A binder for this site on the nickel-type superoxide dismutase maturation protease of a Chloroflexota bacterium faced a mixed chemical problem. Aromatic and aliphatic side chains, which favor burial, lay beside charged ones, which are costly to take out of water without a partner.

Target sequence: MPTGRGRSRPLSSFLLRGLALGAGIAAVAFARRWLDVVEVQGRSMAPTLLPGEWLLVERRTYAHRRPRVGEIVLAADPRDPSRELIKRVTSVDGHAMMIELAGDAPDSSTDSRTFGAIPAGDIRWRVIARYWPGERIARL

Starting minibinder, 63 residues: QHDVSVSIASEPAEDGSRRRRFVAEFHFADGETVEVVLEVPEANPEAERPPELWREALRRAAQ

Predicted complex (target, then binder):
Amino acid sequence: MPTGRGRSRPLSSFLLRGLALGAGIAAVAFARRWLDVVEVQGRSMAPTLLPGEWLLVERRTYAHRRPRVGEIVLAADPRDPSRELIKRVTSVDGHAMMIELAGDAPDSSTDSRTFGAIPAGDIRWRVIARYWPGERIARL
Amino acid sequence: QHDVSVSIASEPAEDGSRRRRFVAEFHFADGETVEVVLEVPEANPEAERPPELWREALRRAAQ
């Protein structure tokens, strides 16, 4: 097992780790800019996502491309913008820049089957992982 | 490509519990890649909610 030089990494993040003052502040600022966490509060995405589960979300991807079919996203409820929904992208109309969303549990989901397609530009957050509870940790 | 990828590892902690690490990899146009490493303890069978430590850091910035 190499002991002295076995940690050859191509990423500058290791150098930033060595500068606790500046690197720590920069790492926190970066995470606050691009990452968030959310709690699942409904059953519309069951069994993929269950109430009480916690998700890691990011907004870098959708700054550079539109959502694709199959991705799980956060969207404001068009009927009550103070409510945030977690749904799956089921259809993308690139011509009109509109997307349709649906929950994975059709009997428990109010989604585009009720409120229609929404502008793709309104979708900013991509769900990338479930990090809680421990037995349900997975990439999404 | 600019997609964020995530990988998940489970590592032993110094207190004997296991910790899950999420590595979110961000790609930038200049070819630079930034990794954000997030750690969440795995074991607390009585907890109904995740520990707040790193969530508090993210949440306070997002407010």

All structures and binding effects here were computed, and only experiments could confirm them. Each mutant was made from the working design, the best so far, and compared with it.

## R49F and L58Q

Binder R49 grazed target W54 and W132, while L58, also in a loop, had no lasting target contact. The mutant came out behind in the prediction. It could not be placed reliably on the target, so contacts offered no explanation.

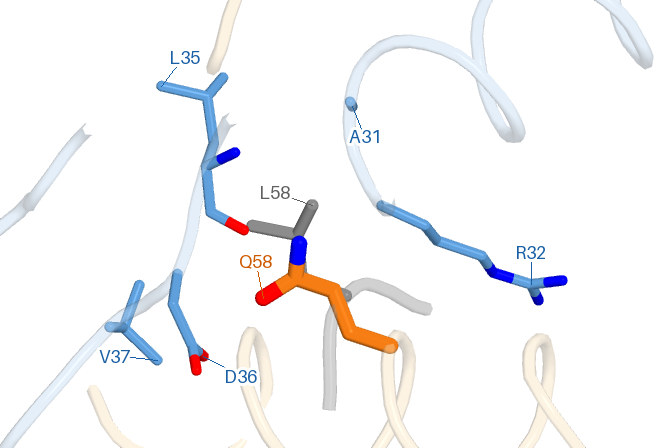
L58Q, overlaid on the earlier pose near target A31, R32 and L35, with the old side chain gray, the new one orange and target residues blue. Dashes in these pictures mark polar contacts in a single prediction; the text follows the consensus of the predictions, so the two can differ.

## F22E and E32H

F22, on binder strand 2, lay against target A129, Y131 and I137; binder E32 had no steady partner. The pair was computed to be unfavorable. No dependable pose emerged, though putting a carboxylate into a hydrophobic patch was a plausible cost.

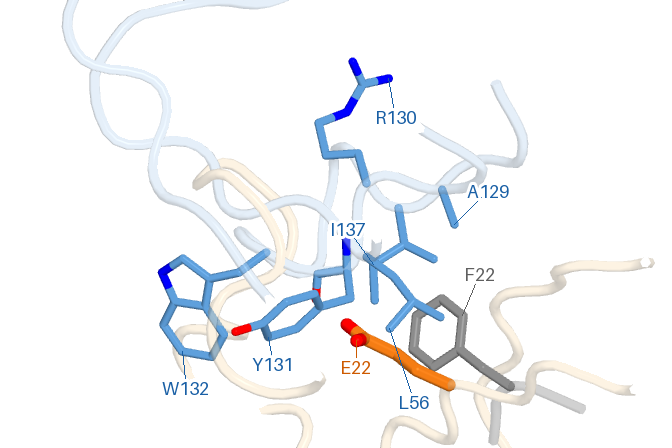
F22E, overlaid on the earlier pose beside target A129, Y131 and I137.

## H2D and F22L

Binder H2 rested on target H64, and binder F22 still covered its hydrophobic patch. Predicted binding was essentially unchanged, and the starting design was retained. In a shifted pose, L22 kept the same partners, suggesting that a nonpolar side chain could serve without a ring. D2 only brushed target arginines, and binder D3 lost its salt bridges.

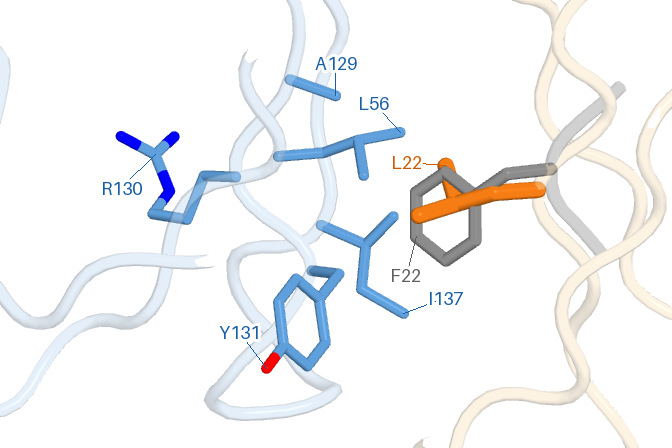
F22L beside target A129, Y131 and I137.

## Q1Y and H2N

At the binder's N-terminus, Q1 had no consistent partner and H2 touched target H64. Together, these mutations were expected to hurt. The modelled complex was too uncertain to show why.

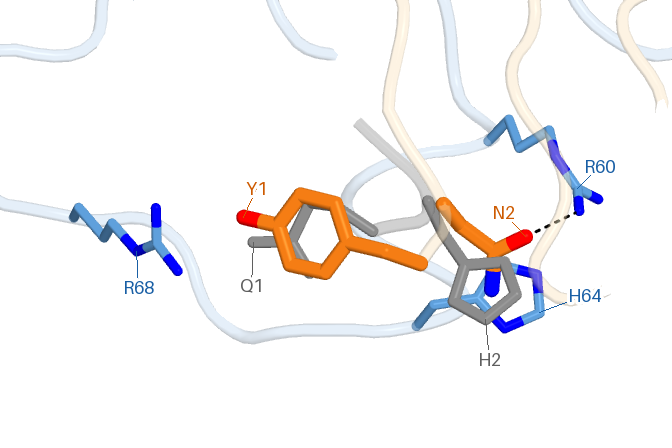
Q1Y and H2N near target R60, H64 and R68.

## R20W and V34A

R20, on binder strand 2, contacted target I137, and V34, on strand 3, met target F30. This mutant was predicted to bind far more tightly and became the working design.

Both positions kept their partners, but the pose shifted: binder V36 reached target A31, and binder R60 formed a salt bridge with target D36. An indole probably suited the nonpolar I137 better than a charged arginine, while the smaller alanine may have let the sheet settle differently. Neither mutation was tested alone.

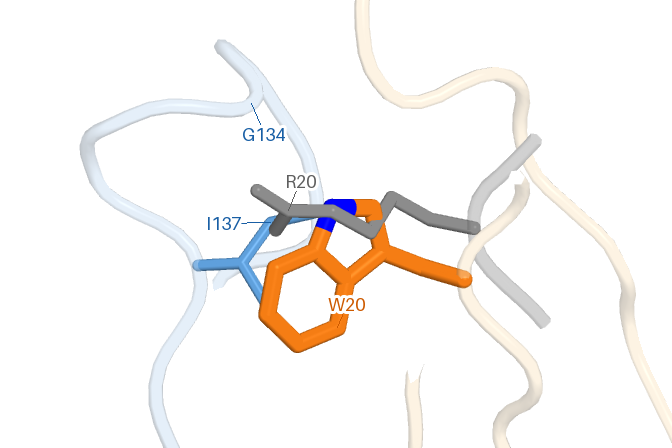
R20W beside target G134 and I137.

## V37W and R60W

Binder V37 made no steady target contact. Binder R60, on strand 4, formed salt bridges with target D36 and E84, touched V38 and W125, and paired its backbone with E39. The mutant was expected to be a much weaker binder. No reliable pose was found, but tryptophan could not supply the positive charge that had matched those acidic residues, a likely penalty.

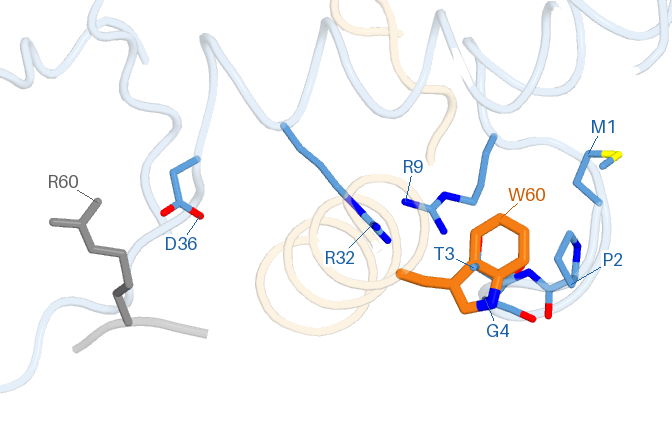
R60W, overlaid on the earlier pose, with target residues including R9, R32 and D36.

## R55F and A62V

Binder loop residue R55 sat close to another positive charge, target R32. A62, on binder strand 4, touched target E84, L85 and I86 and shared backbone hydrogen bonds with E39 and Q41. The mutant came out ahead in the prediction, and both mutations were carried forward.

F55 lay across target A31, L35, D36 and V37, with a backbone hydrogen bond to R32. V62 preserved the strand pairing and reached target V38 and L74. Relief of charge repulsion and fuller packing by a strand-favoring valine could both have contributed.

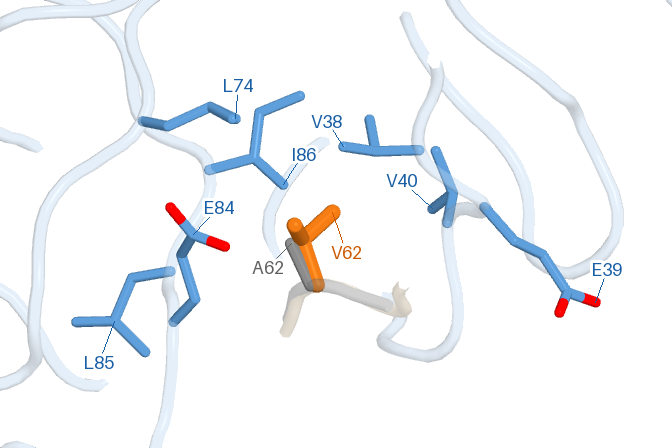
A62V among target V38, L74, E84 and I86.

## F28Y and Q63I

Binder F28 leaned on target F30 and R60, while the terminal Q63 made backbone hydrogen bonds to target S44 and E84. The combination was computed to be strongly unfavorable. I63 kept those bonds. Y28 hydrogen-bonded to target R60 and touched H64 but left F30, suggesting that the hydroxyl drew the ring away from useful aromatic packing.

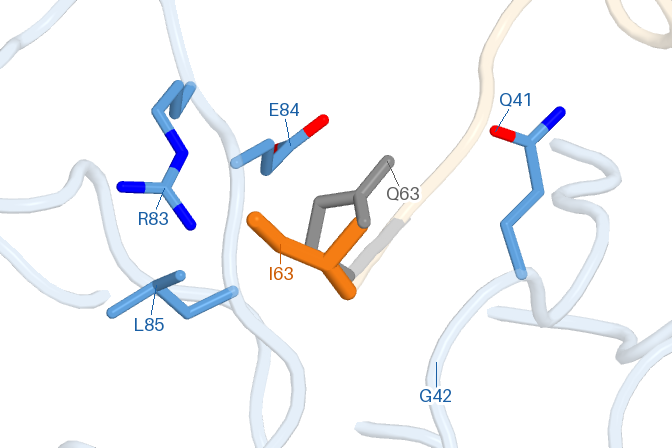
Q63I near target Q41, R83 and E84.

## E48W and A57M

Binder loop residues E48 and A57 only skimmed target W132 and R32, respectively. The mutant was predicted to bind more weakly. Neither larger side chain found a stable partner, and binder A43 and P50 lost contact with target W132. The extra bulk may have disturbed the loop.

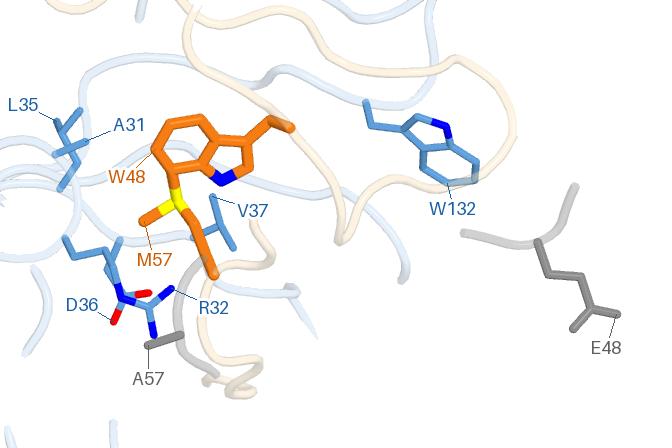
E48W and A57M, with target residues including R32 and W132.

## F28K and V36M

Binder F28 and V36 both touched target F30, with F28 also meeting target R60, and V36 target A31 and L35. These mutations were expected to hurt considerably. K28 retained only a glancing contact with target R60, while M36 met A27 and F30 but left A31 and L35. Disruption of the nonpolar cluster around target F30 was the likely cause.

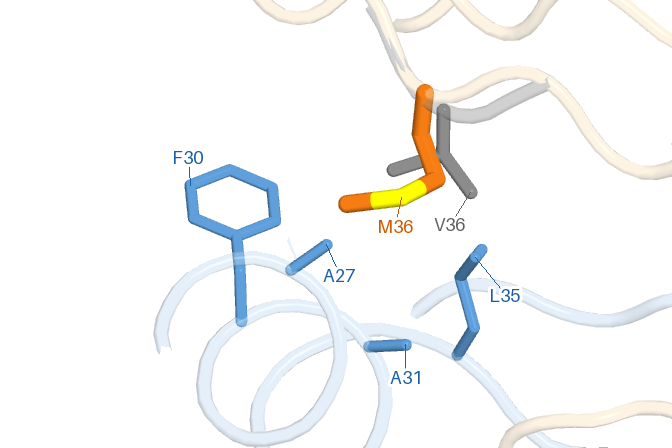
V36M beside target A27, F30, A31 and L35.

## D3E and F55L

Binder D3 touched target T61 and formed a salt bridge with R65, near the like-charged E71. Binder F55 spanned target A31, L35, D36 and V37. The mutant came out far behind in the prediction. Although E3 added a salt bridge to target R68, L55 reached only A31 and R32. The lost coverage of the phenyl ring may have outweighed the new ion pair.

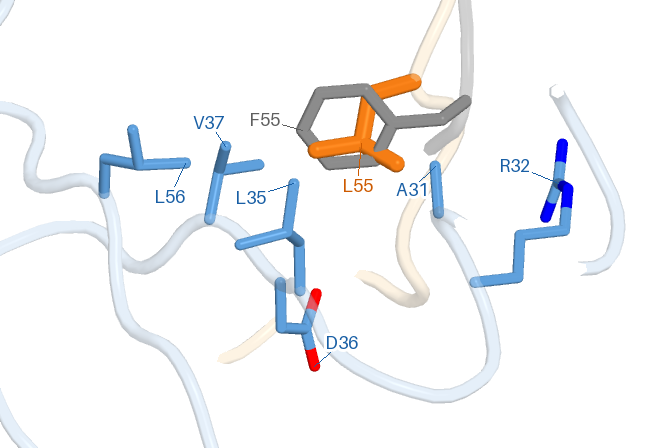
F55L near target A31, R32, L35 and V37.

## W54Y and V62M

Binder W54 lay along the target helix at A27, V28 and A31, and binder V62 nestled among target V38, L74, E84 and I86. A weaker binder was expected from this pair. The pose shifted, Y54 moved to target R17, and M62 lost steady contact, including its backbone pairing. Methionine was perhaps too long for a site that had accepted alanine and valine.

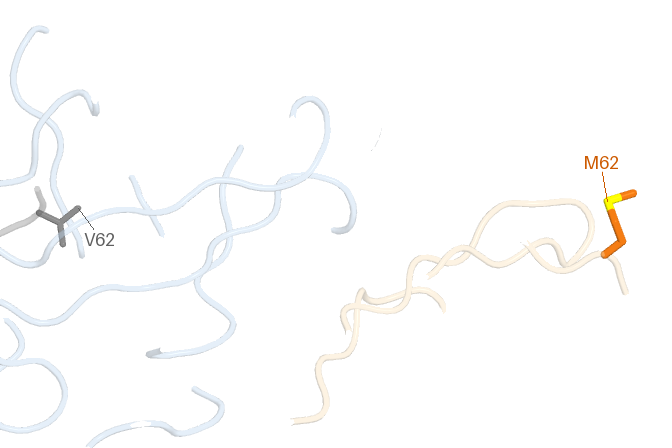
V62M, with the old binder overlaid on the new pose and no target residue near enough to draw.

## A57W and Q63T

Binder A57 lightly contacted target R32, and Q63 held target S44 and E84 through its backbone. The mutations were expected to help, and both entered the working design. W57 settled against target R32, while T63 kept the backbone bonds and added a hydrogen bond to target R83. Either could explain the gain, since an indole offers arginine a broad, electron-rich face and threonine offers a hydroxyl close to the backbone.

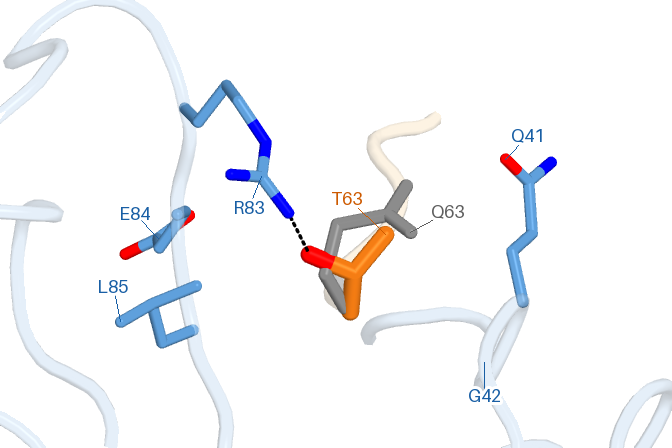
Q63T near target Q41, R83 and E84.

## F26L and W57A

F26, on binder strand 2, contacted target F30, W34, L35 and R60, and binder W57 covered target R32. Much weaker binding was predicted for this mutant. L26 no longer reached target L35, A57 had no steady partner, and binder F55 and E56 lost their backbone hydrogen bonds to R32. Both rings may have mattered, but their effects could not be separated.

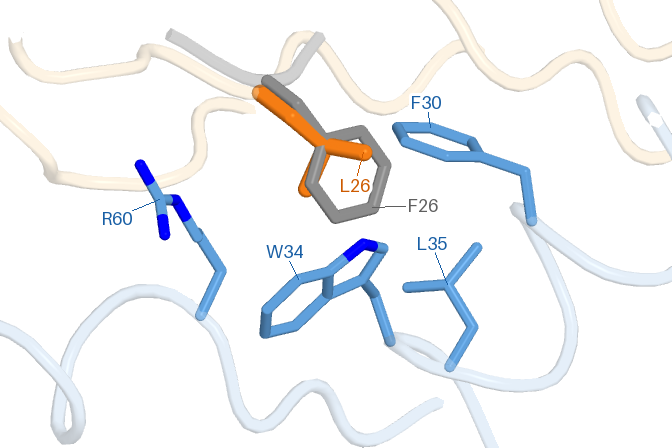
F26L among target F30, W34, L35 and R60.

## V4Y and V40L

Binder V4 fitted against target E58 and R60, with backbone hydrogen bonds to T61 and R126; binder V40 touched target Y131. Enlarging both was computed to be highly unfavorable. With no trustworthy pose, crowding near those hydrogen bonds remained only a possibility.

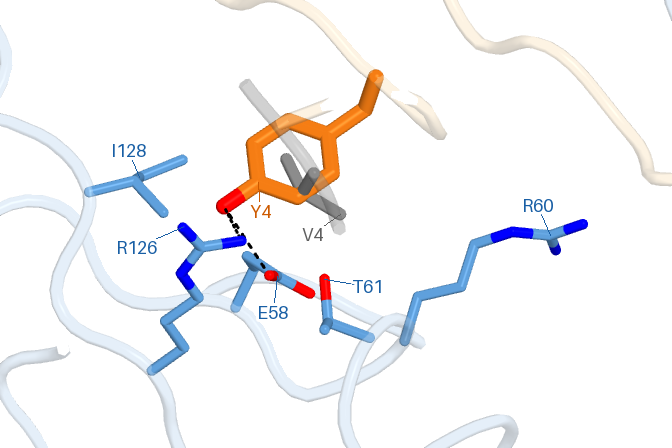
V4Y near target E58, R60, T61 and R126.

## E48F and P50I

Binder E48 grazed target W132, while P50 sat against target W54, Y131 and W132. The prediction put this mutant far behind. In a shifted pose, F48 reached target V37 and Y131, but I50 had no lasting contact. Proline's rigid ring had probably both shaped the loop and fitted the aromatic patch.

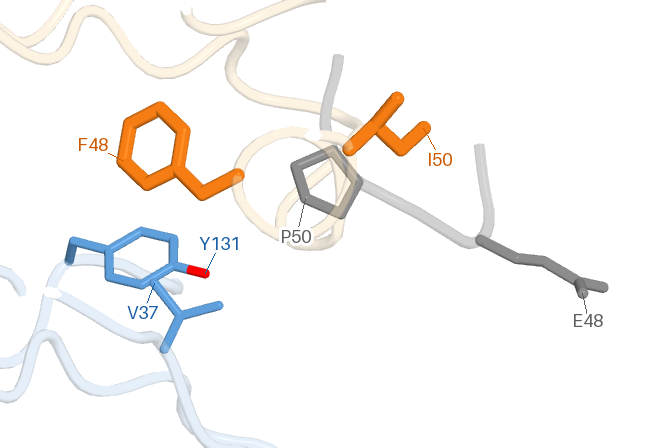
E48F and P50I, with the old binder overlaid on the new pose and target V37 and Y131 drawn.

## The final design and what the predictions favored

The best design carried R20W, V34A, R55F, A57W, A62V and Q63T, and was predicted to bind far more tightly than the start.

Final sequence: QHDVSVSIASEPAEDGSRRWRFVAEFHFADGETAEVVLEVPEANPEAERPPELWFEWLRRAVT

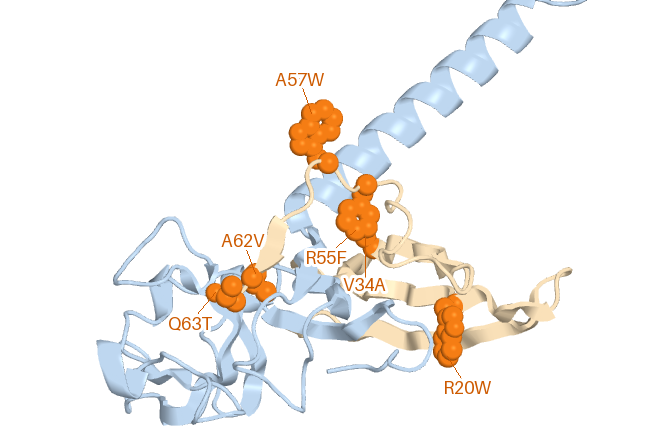
The final complex, with the target pale blue, the binder pale orange and side chains differing from the start as orange spheres.

The predictions favored a nonpolar binder sheet: phenylalanines at 26 and 28, alanine at 34 and valine at 36 around target F30, with tryptophan at 20 and phenylalanine or leucine at 22 against target I137. In the binder's long loop, they favored proline at 50 against the target's aromatic patch, and aromatic rings at 54, 55 and 57 along the target helix containing A31 and R32.

Near the binder's ends, they favored compact side chains where the backbone made hydrogen bonds, namely valine at 4 and 62 and threonine at 63, plus arginine at 60 opposite target D36 and E84.

Because mutations came in pairs, these preferences remained inferences. The predictions argued against charges at binder positions 22 and 28, a positive charge at 55, smaller replacements for the rings at 26 and 55, and extra bulk where the backbone already lay close to the target.